# A nanobody against a RidA family protein from Streptomyces

The most distinctive residue of this site is a glutamate, the one acidic side chain in a patch made mostly of small and nonpolar residues. It sits on a helix, beside alanines and a valine. The target is a RidA family protein from unclassified Streptomyces, and the binder is a nanobody (VHH). The structures are computed models, and the binding outcomes are inferred from those models, not measured.

Target sequence: MSGGPVFTSGQGPLDPATNEMPADFAAQATRVLSNLVAVFEAAGSSKDRIVKCTCYLSDRKNFPEFNRVYREFFADCSPLPARTTVVAQLVREGVLVEIDAVAEV

Starting binder sequence: QVQLQESGGGLVQPGGSLRLSCIASGRTDDIFMMGWFRQVPGKERTFVSGIEVSSDAKYYVNSVKGRFTISRDRAKNTVYLQMNSLKPEDTAVYYCAAHSLFKHKLYWGQGTQVTVSS

Predicted structure:
Amino acid sequence: MSGGPVFTSGQGPLDPATNEMPADFAAQATRVLSNLVAVFEAAGSSKDRIVKCTCYLSDRKNFPEFNRVYREFFADCSPLPARTTVVAQLVREGVLVEIDAVAEV
Amino acid sequence: QVQLQESGGGLVQPGGSLRLSCIASGRTDDIFMMGWFRQVPGKERTFVSGIEVSSDAKYYVNSVKGRFTISRDRAKNTVYLQMNSLKPEDTAVYYCAAHSLFKHKLYWGQGTQVTVSS
């Protein structure tokens, strides 16, 4: 095992350069996933080395769309990261989704 | 382009401490995360610790948790690695790294040697 696992903090849908976020759920979910990958790339890892995602949605009605975005985002990975998804009241106003993750580095 | 300059390496006995510094200059507005990697001769460069520029979230590999602390001086565009309780297996060249968000690329410093031996 080279570096072992790295655990991210929860990643929200804010653009890290501008601190703005999209209003649309699918765009938020994509941004969160991209922010996760940026952390792991900075640690010398990659999307295909993510092993676990814990996903927090503000509304259960977004779960079907989340499922679609998540599967498309990881479509080139085998296996997909293990996933837990729950509904939770998220801390920041306007945030529809937050994810923390683990990858091998 | 981003330029990174490390300092603070040296020779220390087991159990000792060193503090590494890395000053970033140039086009730093695209940097998402800064951190430290290390390389032993004949082996791959491996991640040690990192800090997210915006959130100050900090990351460590298990082998250094509790012994190493990463920190940042935002005003000086400088990242530090405080290395305590050093062990012979920490001996390596330590590289500062900066991750460009838009280029999906790590920029590297020149490296600073850390040697832990009795």

Numbering runs sequentially along each chain as shown, so it does not follow antibody numbering schemes.

The glutamate is Glu41 of the target. Its helix also presents Ala38, Val39, Ala42 and Ala43. Beside it lie a strand with Val6 and Phe7, and loops carrying Ser9, Gln11 and Pro16.

In the starting model, the binder's His99 and His104 (both CDR3) hydrogen-bond to Glu41. Phe32 and Met33 (CDR1) and Leu106 (CDR3) cover the nonpolar helix face. Tyr59 (CDR2) lies over the strand and hydrogen-bonds to Ser9, while Glu52 (CDR2) hydrogen-bonds to Gln11. Leu101 (CDR3) touches Pro16. The starting design is the first incumbent.

## 1. Tyr59Arg with Leu106Tyr

Binding to the target is what is examined for the Tyr59Arg and Leu106Tyr variant, and the predicted result is a large loss relative to the incumbent, which stays in place. In the incumbent, binder Tyr59 packs against target Val6, Phe7, Thr8 and Val39 and hydrogen-bonds to Ser9, while Leu106 rests on Ala42. The variant yields no placement that can be trusted, so its new contacts are unknown. A charged arginine is probably a poor replacement for an aromatic ring on this largely nonpolar surface, but the trial cannot separate the two substitutions.

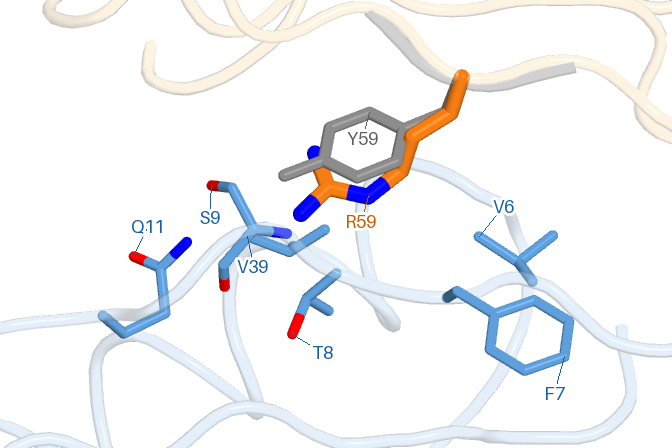
Close-up of Tyr59Arg laid onto the earlier design's pose, with the old side chain gray, the new one orange and target residues Val6, Phe7, Thr8, Ser9, Gln11 and Val39 blue. Throughout, dashed lines are the polar contacts of just the one model drawn; a bond that most other predictions lack is treated as absent in the text.

## 2. Tyr59Phe with Phe102Val

Judged against the incumbent, Tyr59Phe with Phe102Val confers much diminished predicted binding to the target, and neither substitution is kept. Phenylalanine preserves the ring of binder Tyr59 but removes its hydroxyl, and with it the means to hydrogen-bond to target Ser9. That loss may contribute. Phe102, in CDR3, has no steady contact with the target to begin with, so the contacts give no reason for valine to matter there. The model again finds no dependable pose, and the two effects stay entangled.

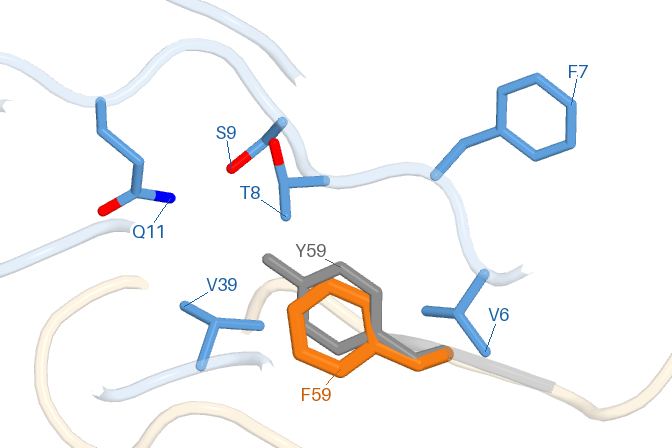
Close-up of Tyr59Phe laid onto the earlier design's pose, with target residues Val6, Phe7, Thr8, Ser9, Gln11 and Val39 drawn.

## 3. Phe32Ile with Phe102Ile

It seems that the Phe32Ile and Phe102Ile variant binds the target far less strongly than the incumbent, as far as the prediction goes, and the incumbent stands. Binder Phe32, in CDR1, packs against target Pro16, Ala38 and Val39, bridging loop and helix. Isoleucine is also nonpolar but lacks the flat aromatic ring, so it may cover those three residues less well. Phe102 has no steady contact in the incumbent. Without a reliable pose for the variant, the blame cannot be divided between the two positions.

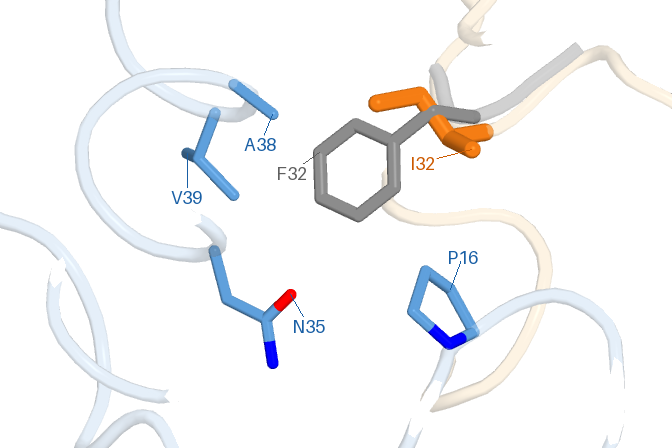
Close-up of Phe32Ile, with target residues Pro16, Asn35, Ala38 and Val39 drawn.

## 4. Ser54Asn with Leu101Phe

With Ser54Asn and Leu101Phe introduced, the predicted affinity of the binder for the target rises plainly. Both substitutions are carried forward in a new incumbent. Residue 54, in CDR2, has no steady contact as serine; as asparagine, its side chain hydrogen-bonds to the backbone of target Pro16. Residue 101 touches only Pro16 as leucine, whereas phenylalanine also reaches Ser34 and Ala38. Elsewhere, binder Tyr59 gains a hydrogen bond to the backbone of Ser9, and His104 now packs against Glu41. The larger aromatic side chain plausibly helps by covering more of the helix, though the pair was tested only together.

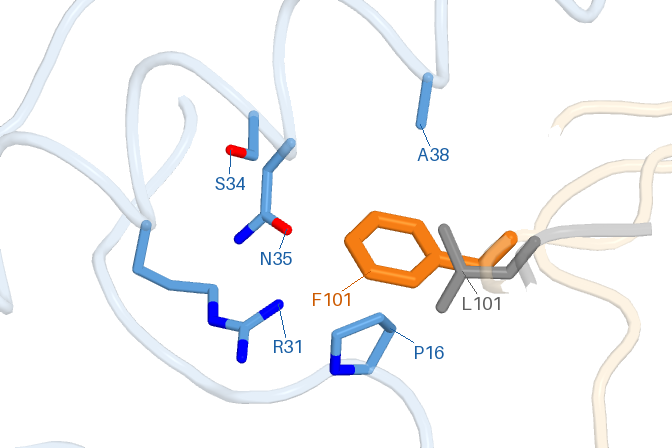
Close-up of Leu101Phe, with target residues Pro16, Arg31, Ser34, Asn35 and Ala38 drawn.

## 5. Met33Val

Taken on its own, Met33Val appears to disfavor binding strongly in the prediction, and methionine is retained. Binder Met33, in CDR1, lies against target Val39 and Ala42, in the nonpolar middle of the helix face. Valine has the same nonpolar character but is shorter, so it may not fill the space that methionine fills. The model offers no convincing pose for the variant, which leaves this explanation tentative. Here, at least, a single substitution accounts for the whole change.

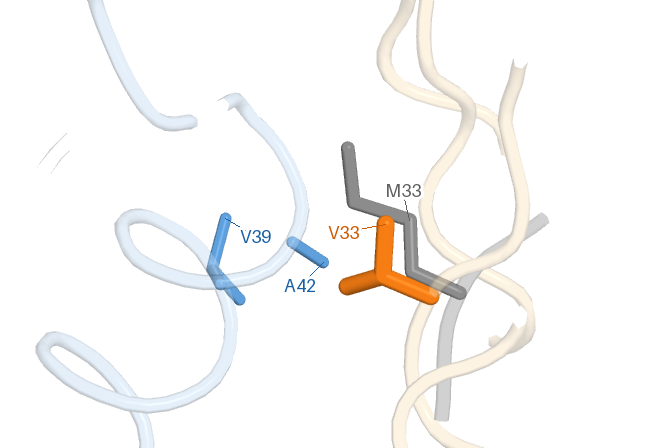
Close-up of Met33Val, with target residues Val39 and Ala42 drawn.

## 6. His99Asn with Phe101Asn

Summary for His99Asn with Phe101Asn: a large predicted setback, with the incumbent unchanged. Binder His99 packs against target Ala38, Glu41 and Ala42 and hydrogen-bonds to Glu41. Phe101, brought in by trial 4, covers Pro16, Ser34 and Ala38. Asparagine is small and polar, so the double substitution removes two aromatic rings from CDR3, a likely cost on a surface rich in alanine. No credible pose emerges, and the trial does not show which ring matters more.

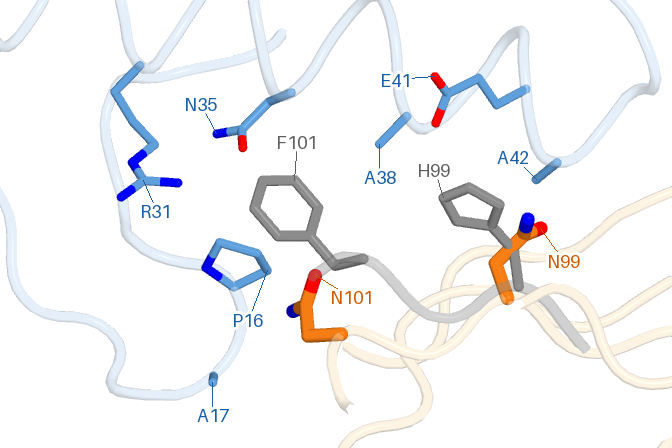
Close-up of His99Asn and Phe101Asn laid onto the earlier design's pose, with target residues Pro16, Ala17, Arg31, Asn35, Ala38, Glu41 and Ala42 drawn.

## 7. Glu52Gln

Binding to the target is what is examined for the Glu52Gln variant, and the predicted result is a plain gain over the incumbent. Glutamine is carried forward. As glutamate, binder residue 52 in CDR2 hydrogen-bonds to target Gln11. As glutamine, it keeps that bond and also packs against Val39, while the neighboring Tyr59 gains a hydrogen bond to Gln11. Glutamine is almost the same size as glutamate but carries no charge, which probably suits a position beside both a polar side chain and a nonpolar one.

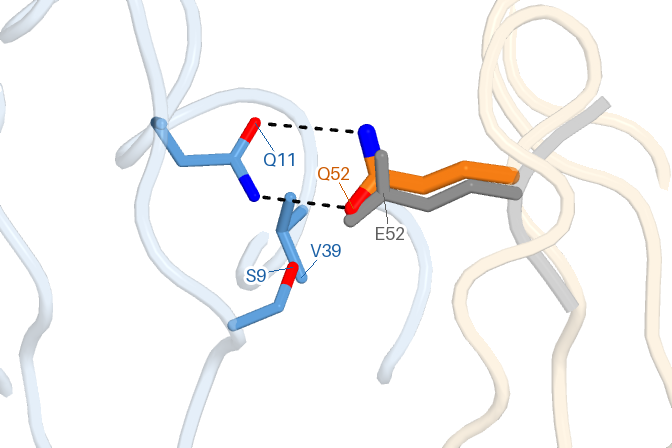
Close-up of Glu52Gln, with target residues Ser9, Gln11 and Val39 drawn.

## 8. Leu106Arg

Judged against the incumbent, Leu106Arg confers much diminished predicted binding to the target, and leucine stays. Binder Leu106, in CDR3, packs against target Ala42. Arginine gives up that contact and instead hydrogen-bonds to the backbone of Glu41. Other contacts move as well: Phe32 leaves Pro16 for Ala42, Phe37 loses Ala43, and His99 loses Ala38 while gaining a hydrogen bond to the backbone of Ala42. The new polar contacts apparently do not repay the lost nonpolar packing.

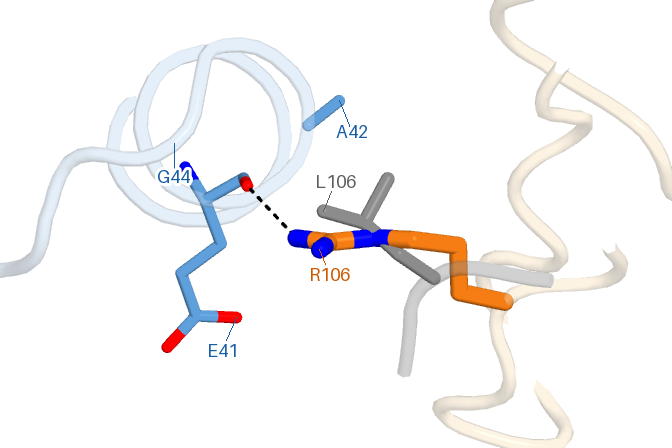
Close-up of Leu106Arg, with target residues Glu41, Ala42 and Gly44 drawn.

## 9. Tyr59Leu with His104Val

It seems that the Tyr59Leu and His104Val variant binds the target far less strongly than the incumbent in the prediction, so neither substitution is kept. Leucine at binder position 59 still packs against target Val6 and Val39 but loses Phe7, Thr8 and every hydrogen bond to Ser9 and Gln11. Valine at 104 loses all contact with Glu41. The whole pose shifts, and Phe32 and His99 lose Pro16 and Ala38 respectively. Both new side chains are nonpolar and cannot replace the lost hydrogen bonds, a probable factor that the trial cannot assign to either position.

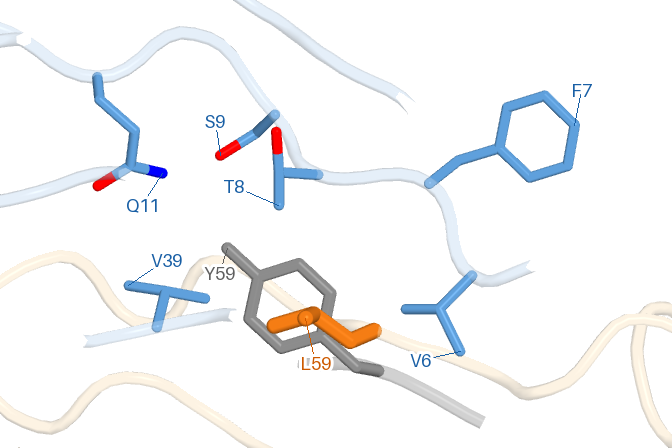
Close-up of Tyr59Leu, with target residues Val6, Phe7, Thr8, Ser9, Gln11 and Val39 drawn.

## 10. Gln52Leu

With Gln52Leu introduced, the predicted affinity of the binder for the target falls sharply, and the incumbent keeps its glutamine. Binder Gln52 hydrogen-bonds to target Gln11 and packs against Val39; leucine holds neither contact steadily. Tyr59 also loses its packing on Val6 and its hydrogen bond to the backbone of Ser9. Leucine is uncharged, like glutamine, but has no polar group with which to bond to Gln11. That missing group is the likeliest reason for the drop.

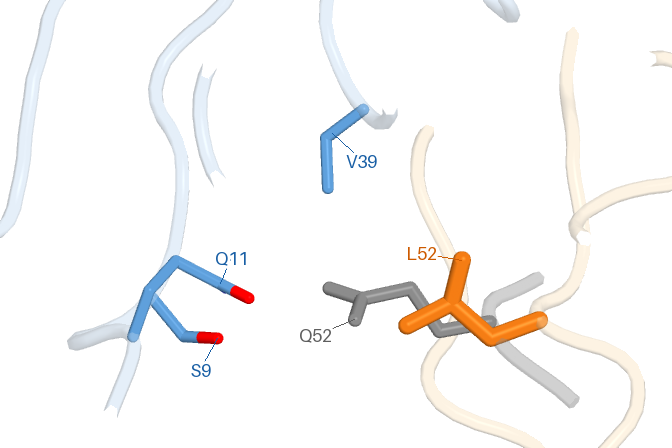
Close-up of Gln52Leu, with target residues Ser9, Gln11 and Val39 drawn.

## 11. Tyr59Phe with Phe101Arg

Taken together, Tyr59Phe and Phe101Arg appear to disfavor binding strongly in the prediction, and the incumbent is unchanged. Tyr59Phe, already seen in trial 2 with a different partner, again removes the hydroxyl from a binder residue that hydrogen-bonds to target Ser9 and Gln11. Phe101Arg puts a charged chain where an aromatic ring covers Pro16, Ser34 and Ala38. Either change could plausibly hurt. The model gives no pose firm enough to tell them apart.

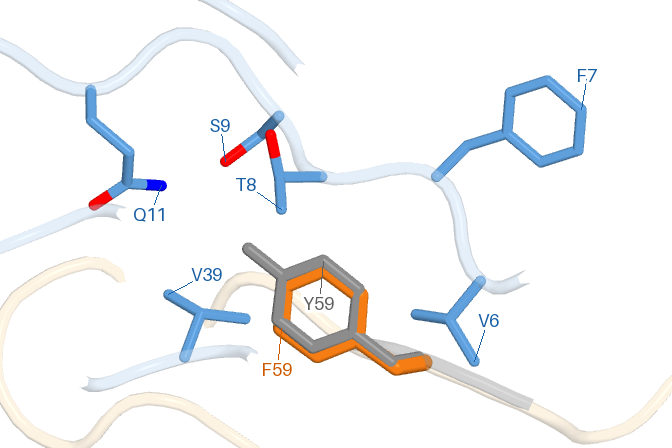
Close-up of Tyr59Phe laid onto the earlier design's pose, with target residues Val6, Phe7, Thr8, Ser9, Gln11 and Val39 drawn.

## 12. Leu106Glu

Summary for Leu106Glu: a large predicted setback, and leucine remains in the incumbent. The contact between binder residue 106 and target Ala42 disappears, and glutamate makes no steady contact in its place. Phe32 loses Pro16, His99 loses Ala38, and Tyr59 loses its hydrogen bond to the backbone of Ser9, although His99 gains one to the backbone of Ala42. A charged side chain is probably a poor match for the nonpolar surface of an alanine.

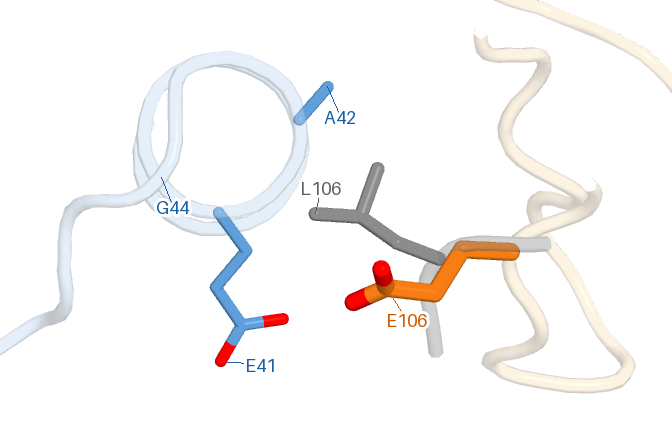
Close-up of Leu106Glu, with target residues Glu41, Ala42 and Gly44 drawn.

## 13. Asn54His with Tyr59Ile

Binding to the target is what is examined for the Asn54His and Tyr59Ile variant, and the predicted result is a plain loss relative to the incumbent, which is kept. By this stage binder Asn54 has only marginal contact with target Pro16 and Asn19. Histidine there packs against Pro16 and hydrogen-bonds to its backbone, an apparent local gain. Isoleucine at 59, however, keeps only Val6 and loses the rest of tyrosine's packing and hydrogen bonds. Those losses may outweigh the gain, but neither substitution is tested alone.

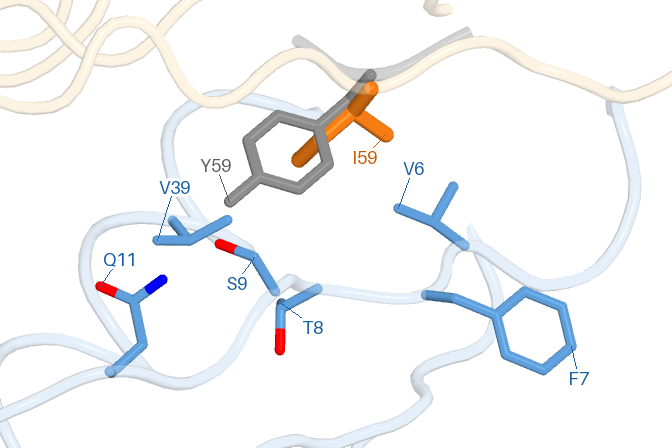
Close-up of Tyr59Ile, with target residues Val6, Phe7, Thr8, Ser9, Gln11 and Val39 drawn.

## 14. Asp29Leu

Judged against the incumbent, Asp29Leu confers essentially no change in predicted binding to the target. The incumbent keeps its aspartate. Binder residue 29, in CDR1, has no steady contact with the target either as aspartate or as leucine. Exchanging a charged side chain for a nonpolar one is a drastic chemical change, yet it probably matters little where the side chain does not meet the target.

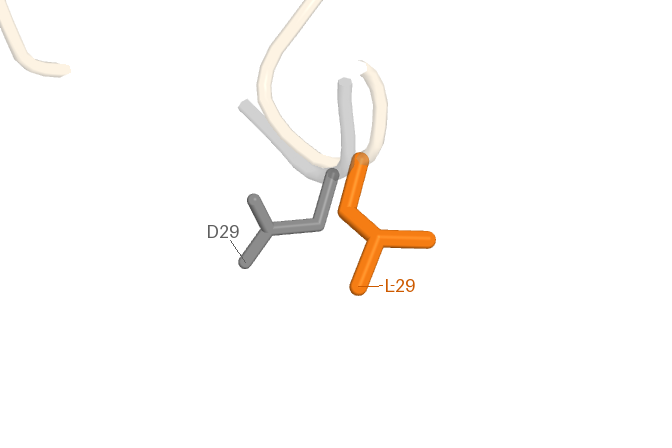
Close-up of Asp29Leu, with no target residue close enough to be drawn.

## 15. Leu106Val

It seems that the Leu106Val variant binds the target far less strongly than the incumbent in the prediction, and leucine is retained. Valine is nonpolar too, but it is shorter, and its contact with target Ala42 is lost, which suggests that size matters here as well as polarity. Around it, binder Phe32 swaps Pro16 for Ala42, Phe37 loses Ala43, and Phe47 loses Val6. Phe102 picks up Asp15, and Asn62 forms a backbone-to-backbone hydrogen bond with Gly3, without rescuing the prediction.

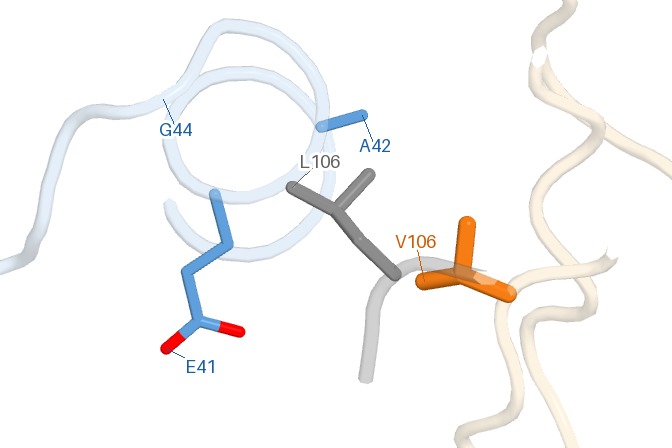
Close-up of Leu106Val, with target residues Glu41, Ala42 and Gly44 drawn.

## 16. His99Tyr

With His99Tyr introduced, the predicted affinity of the binder for the target rises plainly, and tyrosine enters the incumbent. Binder residue 99 keeps the same partners, packing against target Ala38, Glu41 and Ala42 and hydrogen-bonding to Glu41. Phe102 gains packing on Ala17, while His104 loses both its hydrogen bond and its packing with Glu41. The contact list does not fully explain the gain. Tyrosine's larger aromatic side chain, which still carries a polar group, may simply suit this spot better.

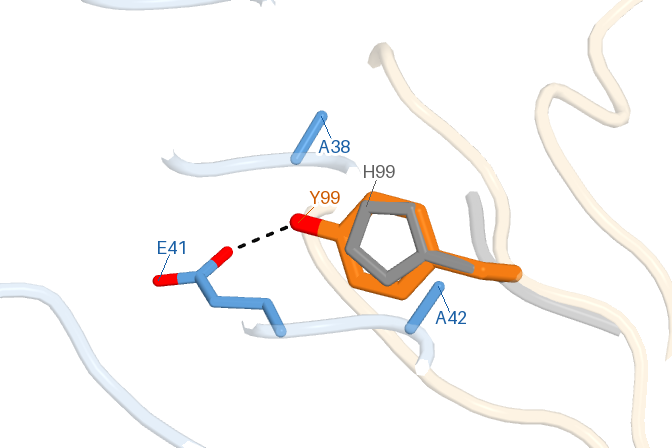
Close-up of His99Tyr, with target residues Ala38, Glu41 and Ala42 drawn.

## The resulting design

The best design overall is the incumbent after trial 16. It carries Glu52Gln, Ser54Asn, His99Tyr and Leu101Phe, and is predicted to bind far better than the start.

Final binder sequence: QVQLQESGGGLVQPGGSLRLSCIASGRTDDIFMMGWFRQVPGKERTFVSGIQVNSDAKYYVNSVKGRFTISRDRAKNTVYLQMNSLKPEDTAVYYCAAYSFFKHKLYWGQGTQVTVSS

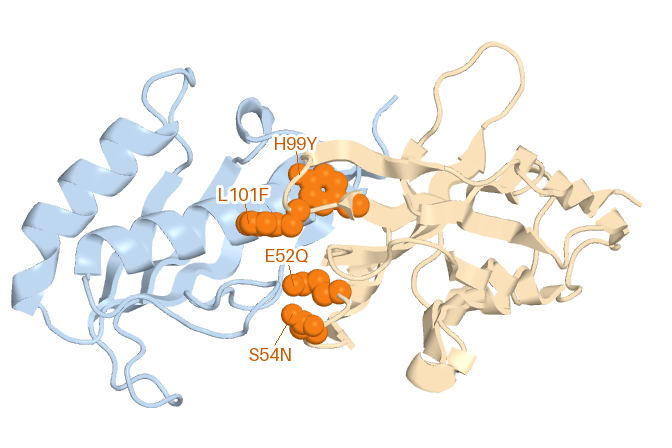
The whole final complex, with the target pale blue, the binder pale orange and the side chains that differ from the start shown as orange spheres.

## What this target wants from a binder

The predictions favor a binder that covers the nonpolar helix face closely and places polar groups only where they find partners. Position 106 gives the firmest lesson: leucine suits Ala42, while valine, arginine and glutamate each fail alone. Met33 also looks worth keeping, though only valine was tried.

At position 99, the predictions favor an aromatic side chain that can also hydrogen-bond to Glu41, with tyrosine ahead of histidine. Position 101 seems to want phenylalanine over Pro16, Ser34 and Ala38, and position 32 probably wants its phenylalanine too, but both were changed only alongside other residues.

In CDR2, position 52 favors an uncharged side chain that can still hydrogen-bond to Gln11: glutamine does better than glutamate and far better than leucine. Tyrosine at 59 combines packing on the strand with hydrogen bonds around Ser9. Every replacement there accompanied a loss, always with a second substitution, so its importance is likely but not isolated. Asparagine at 54 arrived in a favorable pair, and its own share is unknown.

The changes to avoid are charged or shortened side chains against the alanines and Val39, and nonpolar ones where Gln11 needs a polar partner. Positions without target contact, such as 29, offer little to gain.